# Side-chain changes in a nanobody against a DUF433 protein

The target was a DUF433 domain-containing protein from unclassified Casjensviridae.

Target sequence: MTEPLVTIQDVRSAGFCVPGIKRVCASYNLDLRALVKTGLPLNEVEAINDIHVQRVVTKTKERIAHGEQ

Starting nanobody, numbered sequentially rather than by an antibody scheme: QVQLVESGGGLVQAGGSLRLSCAASGFTSSIFNYAWFRRAPGKEREFVAAIMDLLEDTFYTDSVKGRFTISRDHAKNTVSLQMNSLRPEDTAVYYCAASNSPYRVSSVSDVDYWGQGTRVTVSA

This is the structural model for those sequences.
């Protein structure tokens, strides 16, 4: 079992558009390439104090709680 | 609603060049991928090239690598296909394509929006 990951699909499910994703990743030094290709560690993303980012975290937690896709 | 409008097709001799352009309009902020497909006479649409809007990574079918270049102009909201060293087998209707999926586009089933196409004829 690998550690929980925030996926680009979680970000999309939280309502982010392309410019919004780019802006958030730049603002918080999130690796955009890693997000798209593999995902980002949930614990890393969850530490960000931003209401829009926390919506993404909620989507990730809901996905994990309802079973793996 | 998303609209894709292609331009730049025409007749060119083998070895020549053409540049196709696709203007995207409407609710395009949700589009993650743009691509070009083509349909040669009597054949099905096939993948030509794609660009991921988030990463700017590009992908090409093998027969066009080194000859075709896909590019994106975010300010004008266009995607272009520079076609160099054209061959008669490149003759086709070329379609601009877009996808809401954040993952790589490589087949027609990945496409959410299509343009009407622009004809390219390459004479021997």
């Amino acid at each position: 079992m690998t550690e929980p990951l925030v996926t680009i699909q979680d970000v999309r499910s939280a309502g982010f558009c392309v410019p919004g994703i780019k802006r958030v990743c730049a603002s918080y030094n999130l690796d955009l390439r890693a997000l798209v290709k593999t995902g980002l560690p949930l614990n890393e993303v969850e530490a960000i104090n931003d209401i829009h980012v926390q919506r993404v975290v909620t989507k990730t937690k809901e996905r994990i709680a309802h079973g793996e896709q | 609603q998303v609209q894709l409008v292609e331009s730049g097709g025409g007749l060119v001799q083998a070895g020549g060049s053409l540049r196709l352009s696709c203007a995207a309009s409407g609710f395009t902020s949700s589009i993650f991928n743009y691509a070009w497909f083509r349909r040669a006479p009597g054949k099905e649409r096939e993948f030509v090239a794609a660009i991921m809007d988030l990463l700017e990574d590009t992908f090409y079918t093998d027969s066009v690598k080194g000859r075709f270049t896909i590019s994106r102009d975010h300010a004008k909201n266009t995607v272009s296909l520079q076609m160099n060293s054209l061959r008669p087998e490149d003759t086709a209707v070329y379609y601009c394509a877009a996808s809401n999926s954040p993952y790589r586009v490589s087949s027609v089933s990945d496409v959410d929006y299509w343009g009407q196409g622009t004809r390219v004829t390459v004479s021997a």

All structures and outcomes here came from computational prediction, not from an assay.

## Variant 1: L55Q

Status of L55Q: predicted affinity fell sharply versus the starting design, the initial baseline. Leu55, in the binder's CDR2, had rested against Leu32, Arg33 and Val36 on a target helix. With glutamine, no reliable complex was predicted. A polar amide probably suited this largely aliphatic surface poorly, and leucine was kept.

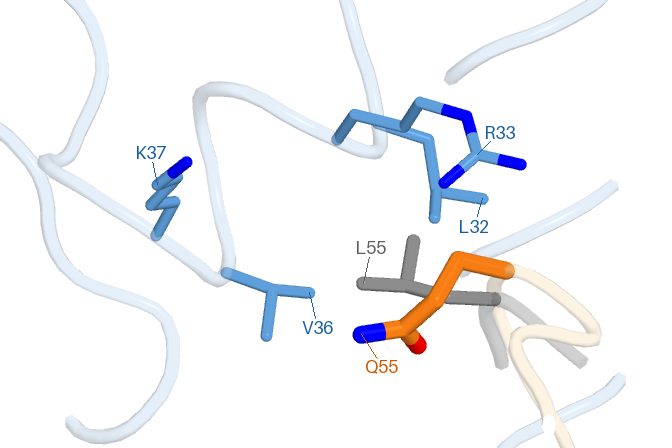
L55Q beside target Leu32, Arg33, Val36 and Lys37, with the old side chain gray, the new one orange and target residues blue. Each close-up shows one of several predicted models, with close polar atoms joined by dashes; some don't hold up in repeat predictions, and the text doesn't count them.

## Variant 2: S29D/D53V

Relative to the baseline, S29D/D53V made the predicted interaction stronger. In CDR1, Ser29 had only grazed target Cys17 and Val18, whereas Asp29 lay against target Cys17 and Pro19 and formed a backbone-to-backbone hydrogen bond with Val18. In CDR2, position 53 exchanged a backbone hydrogen bond to target Lys22 for nonpolar contact with Val18. Binder Leu54 also reached target Val36.

Closer packing around target Val18 may explain the gain, although neither change was tested alone. This variant became the baseline.

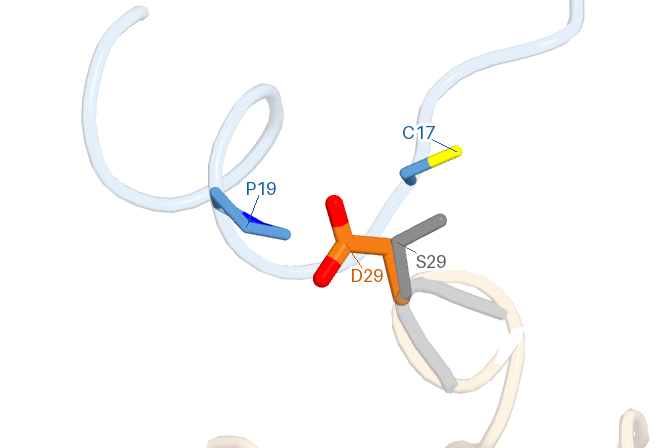
S29D with target Cys17 and Pro19.

## Variant 3: F32L/N100T

Consider F32L/N100T, which worsened predicted binding. Phe32 in CDR1 had contacted target Arg12, Val18 and Ile21, but the smaller leucine missed Ile21. Thr100 in CDR3 preserved the backbone hydrogen bond to target Arg12, while binder Pro102 lost contact with that arginine. Reduced packing was a plausible cause, and both changes were discarded.

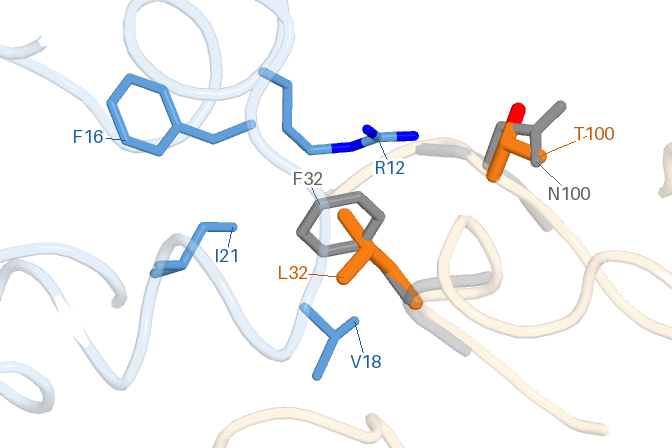
F32L/N100T with target Arg12, Phe16, Val18 and Ile21.

## Variant 4: F32R/Y103T

Under F32R/Y103T, modelled affinity dropped steeply, and the nanobody could not be placed with confidence. Arginine introduced a positive charge where Phe32 had met target Arg12, Val18 and Ile21. Threonine removed the CDR3 ring that had covered target Ile8 and Gln9. Either change could have contributed, and neither was kept.

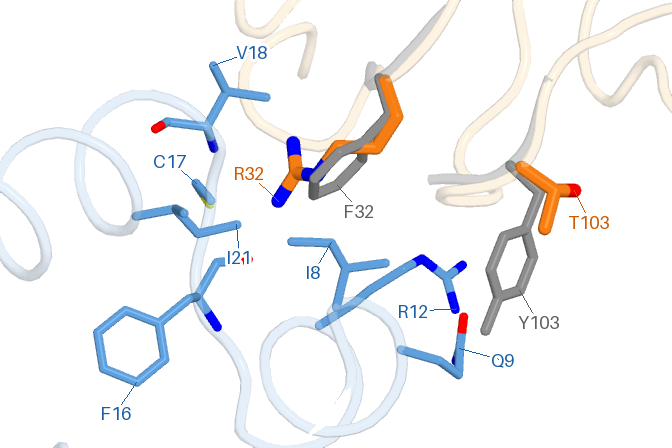
F32R/Y103T laid onto the baseline pose, with target Ile8, Gln9, Arg12, Phe16, Cys17, Val18 and Ile21.

## Variant 5: P102N

Status of P102N: computed affinity diminished versus the baseline. Like the CDR3 proline it replaced, Asn102 contacted target Ile8 and Arg12, and it added a hydrogen bond to Arg12. Elsewhere, binder Asp57 lost its salt bridge to target Arg33. These mixed effects did not clearly explain the decline, and proline stayed.

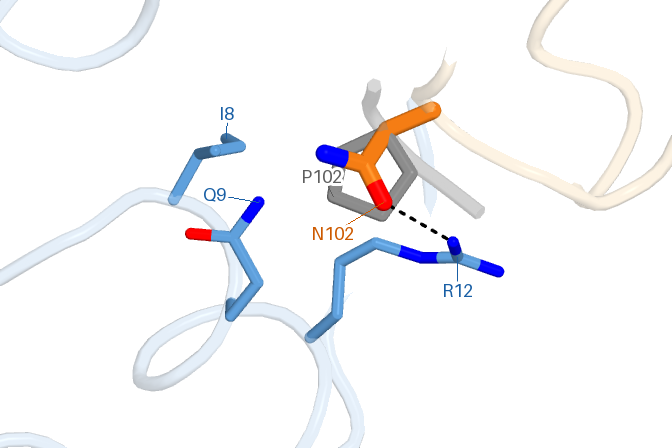
P102N with target Ile8, Gln9 and Arg12.

## Variant 6: P102Q

Relative to the baseline, P102Q made the predicted interaction neither appreciably stronger nor weaker. Glutamine gave up proline's contact with target Ile8 but lay against Arg12 and hydrogen-bonded to it, while binder Leu55 gained contact with target Lys37. Gains and losses may have balanced. The change was not carried forward.

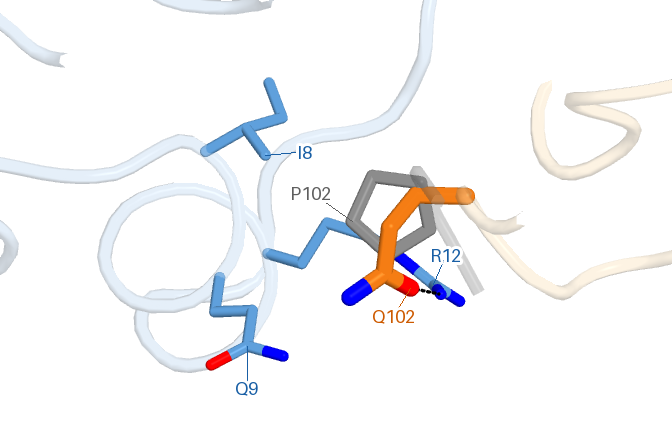
P102Q with target Ile8, Gln9 and Arg12.

## Variant 7: L55D

Consider L55D, which weakened modelled binding. Aspartate formed salt bridges with target Arg33 and Lys37 in place of leucine's packing against Leu32, Arg33 and Val36. Charged groups pay a price for shedding water, and the new ion pairs apparently did not make up for the lost hydrophobic contact. The baseline stood.

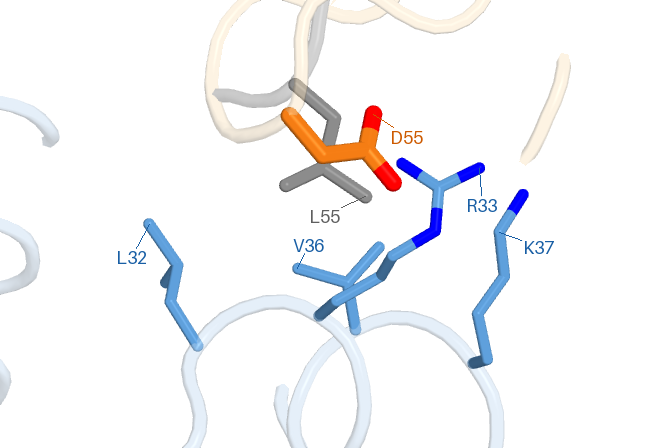
L55D with target Leu32, Arg33, Val36 and Lys37.

## Variant 8: L55E/D57W

Under L55E/D57W, predicted affinity moved far downward, and no dependable binding geometry emerged. Glutamate put a charge at the hydrophobic contact made by Leu55, while tryptophan removed the Asp57 carboxylate that had paired with target Arg33 and Lys37. The pair probably disrupted CDR2's hold on that helix, and it was rejected.

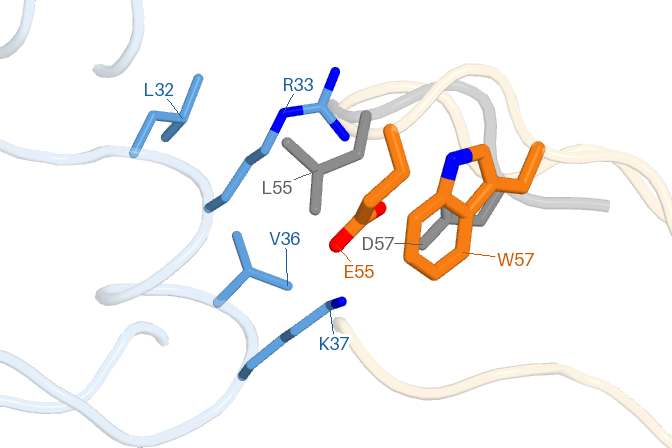
L55E/D57W with target Leu32, Arg33, Val36 and Lys37.

## Variant 9: F32L

Status of F32L: predicted affinity declined from the baseline. Leucine again reached target Arg12 and Val18 but not Ile21. Binder Pro102 again lost contact with target Arg12, although binder Ser30 gained a backbone hydrogen bond to it. F32L was thus unfavorable even without N100T, suggesting that the larger aromatic ring filled this site better. Phenylalanine was retained.

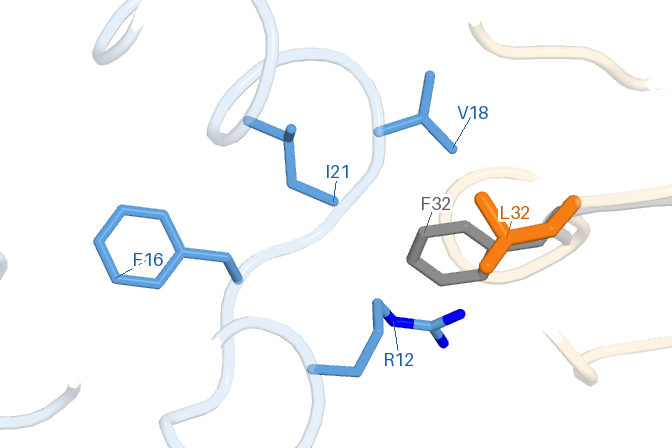
F32L with target Arg12, Phe16, Val18 and Ile21.

## Variant 10: F32N/S101A

Consider F32N/S101A, which greatly worsened computed binding and left the arrangement of the complex uncertain. Ser101 in CDR3 had only brushed target Arg12, whereas Phe32 had spanned Arg12, Val18 and Ile21. Replacing that ring with a small polar amide was the likelier cause, though the pair did not isolate it. Both changes were dropped.

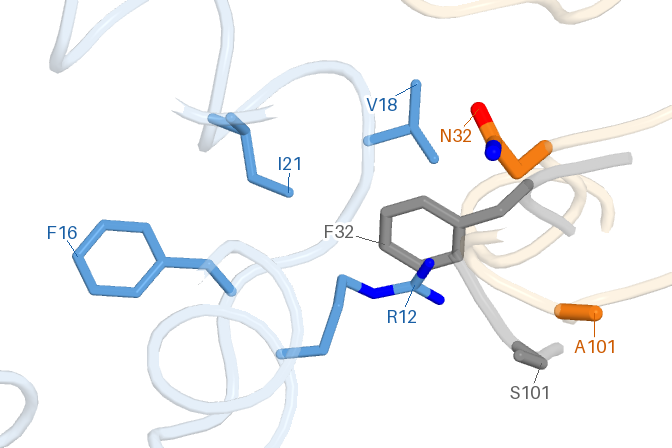
F32N/S101A with target Arg12, Phe16, Val18 and Ile21.

## Variant 11: Y103E

Under Y103E, predicted affinity moved upward. Tyrosine had leaned on target Ile8 and Gln9, while glutamate made only glancing contact with Gln9. Binder Leu55 gained contact with target Lys37, and binder Asp57 lost its salt bridge to target Arg33. The contacts did not readily account for the gain, although a negative charge may have suited the helix bearing target Arg12. Y103E joined S29D/D53V in the baseline.

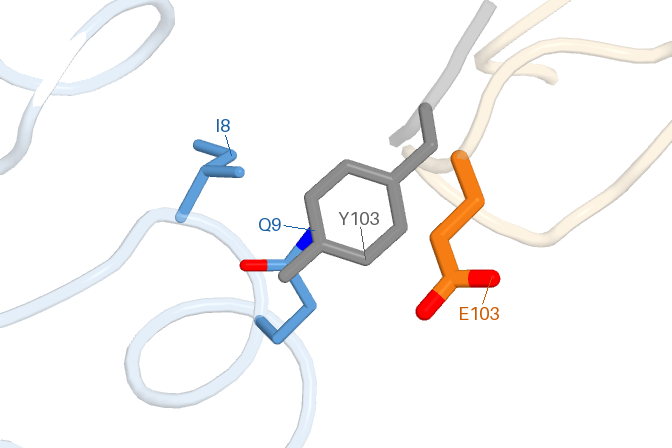
Y103E with target Ile8 and Gln9.

## Variant 12: S30N/N100I

Relative to the baseline, S30N/N100I strengthened the modelled interaction. Ser30 in CDR1 had lacked a consistent partner, but Asn30 settled against target Arg12. Ile100 kept the backbone hydrogen bond to the same arginine, a kind of bond that needs no polar side chain on the binder. Fuller enclosure of Arg12 may have helped, but credit could not be assigned to either change. Both entered the baseline.

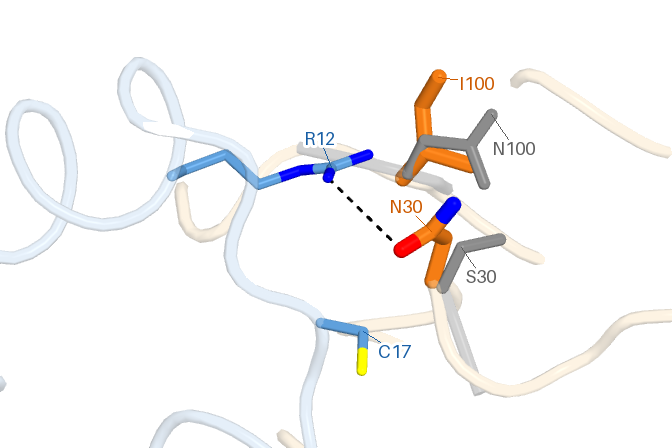
S30N/N100I with target Arg12 and Cys17.

## Variant 13: D29W/I100Y

Status of D29W/I100Y: predicted affinity fell far below the baseline. Trp29 maintained contact with target Cys17 and the backbone bond to Val18, but lost Pro19. Tyr100 merely skimmed target Arg12, without the earlier hydrogen bond, and binder Leu55 lost contact with target Lys37. The bulky rings may have prevented close seating, and neither was adopted.

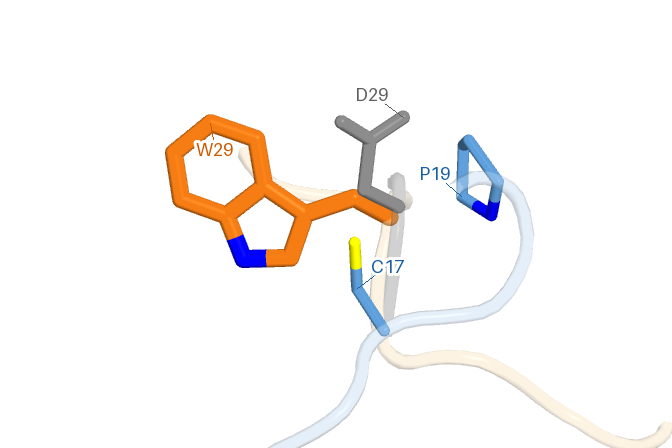
D29W with target Cys17 and Pro19.

## Variant 14: F32R/I100L

Relative to the baseline, F32R/I100L made the predicted interaction much weaker, with no trustworthy model of the complex. Phe32 had been nestled among target Arg12, Cys17, Val18 and Ile21, a setting probably hostile to another positive charge. Any effect of leucine on the backbone bond between binder position 100 and target Arg12 remained unknown. The pair was discarded.

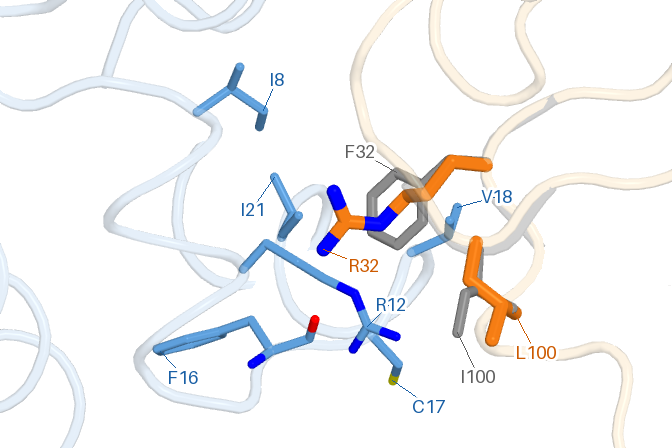
F32R/I100L laid onto the baseline pose, with target Ile8, Arg12, Phe16, Cys17, Val18 and Ile21.

## Variant 15: L54Y/D57N

Consider L54Y/D57N, which severely impaired predicted binding and yielded no reliable placement. Leu54 had fitted among target Ile8, Ile21, Lys22 and Val36, where tyrosine may have been too large. Neutral asparagine also could not reproduce the salt bridge from Asp57 to target Lys37. The two effects could not be separated, and the baseline was kept.

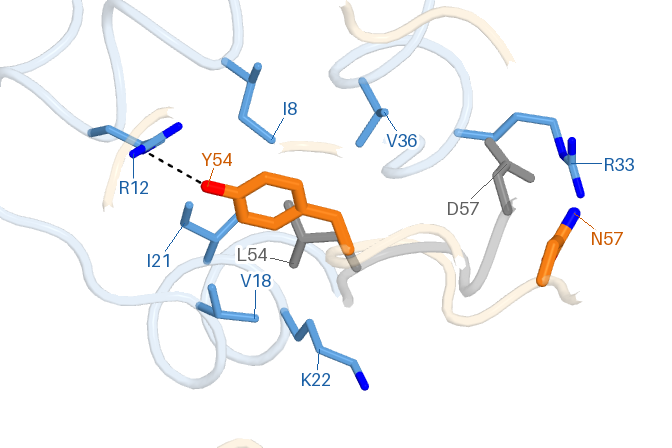
L54Y/D57N with target Ile8, Arg12, Val18, Ile21, Lys22, Arg33 and Val36.

## Variant 16: I100L/P102F

Under I100L/P102F, computed affinity moved sharply downward. Leu100 retained the backbone bond to target Arg12, and Phe102 touched target Ile8, Gln9 and Arg12 as proline had. Only the contact between binder Asn30 and target Arg12 disappeared, which hardly explained so large a decline. Neither change was carried forward.

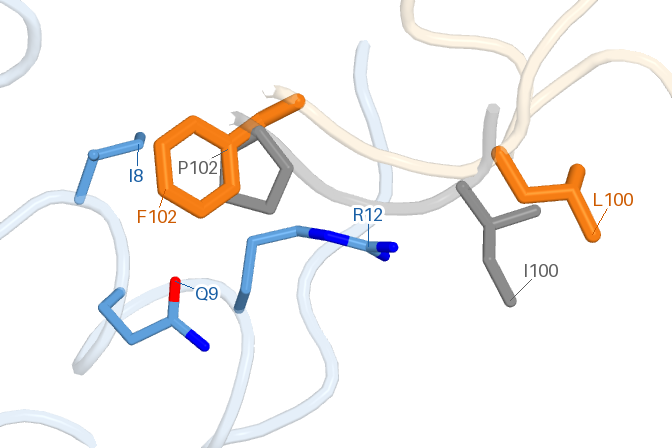
I100L/P102F with target Ile8, Gln9 and Arg12.

## Variant 17: N30L/V53Y

Status of N30L/V53Y: predicted affinity diminished greatly versus the baseline. Leu30 only grazed target Arg12 and Val18, where Asn30 had rested on Arg12. Tyr53, like valine, contacted target Val18, but its surroundings shifted. Binder Leu54 exchanged target Ile8 and Ile21 for Leu32, and binder Asp29 lost target Cys17. Binder Phe32 gained target Ile8, and binder Asp57 regained its salt bridge to target Arg33. The pair may have pushed the loops into a poorer fit, and it was rejected.

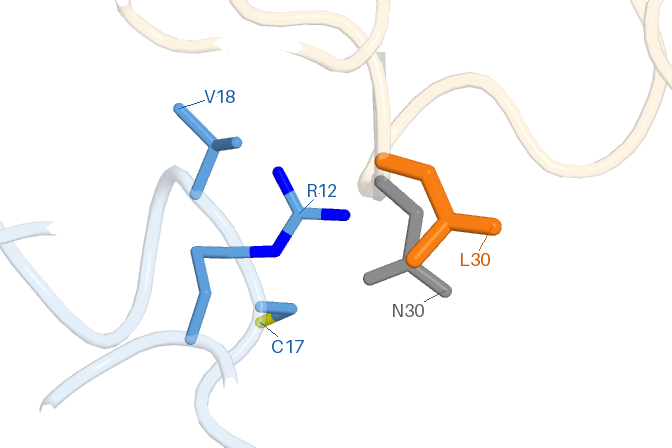
N30L with target Arg12, Cys17 and Val18.

## The final design: S29D/S30N/D53V/N100I/Y103E

Variant 12 was the best design overall. Its predicted binding was far better than that of the starting nanobody, and its interface was modelled with moderate confidence.

Final sequence: QVQLVESGGGLVQAGGSLRLSCAASGFTDNIFNYAWFRRAPGKEREFVAAIMVLLEDTFYTDSVKGRFTISRDHAKNTVSLQMNSLRPEDTAVYYCAASISPERVSSVSDVDYWGQGTRVTVSA

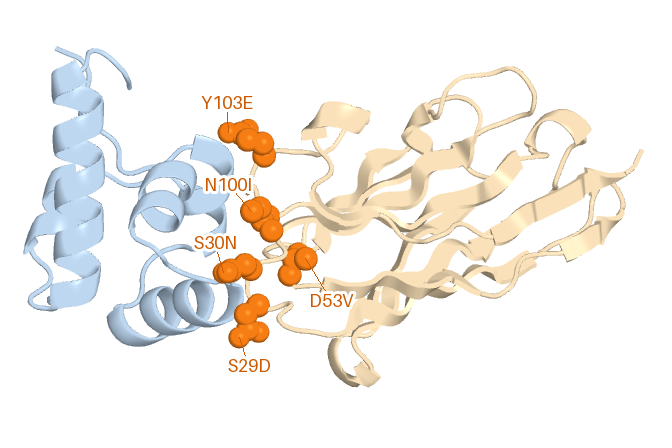
The final complex, with the target pale blue, the binder pale orange and side chains that differ from the start as orange spheres.

## What this target wants from a binder

The predictions favored a hydrophobic center built from three binder residues. Aromatic Phe32 lay against target Arg12, Cys17, Val18 and Ile21. Aliphatic Leu54 met target Ile8, Ile21, Lys22 and Val36, and Leu55 covered target Leu32, Arg33, Val36 and Lys37. Single changes supported the preferences at binder positions 32 and 55, whereas the evidence for Leu54, and for acidic Asp57 facing target Lys37, came only from pairs.

Around this center, the favored binder carried modestly sized side chains, also introduced in pairs: Asp29 beside target Cys17 and Pro19, Val53 on target Val18, and Asn30 and Ile100 at target Arg12. Backbone hydrogen bonds linked binder positions 29 and 100 to target Val18 and Arg12, respectively. In CDR3, glutamate was preferred to tyrosine at 103, and proline or glutamine to asparagine at 102.

The predictions disfavored smaller or polar replacements for Phe32 and polar or acidic replacements for Leu55, even when new salt bridges formed. Every pair that introduced a large aromatic residue, at binder position 29, 53, 54, 57, 100 or 102, was also predicted to bind far more weakly.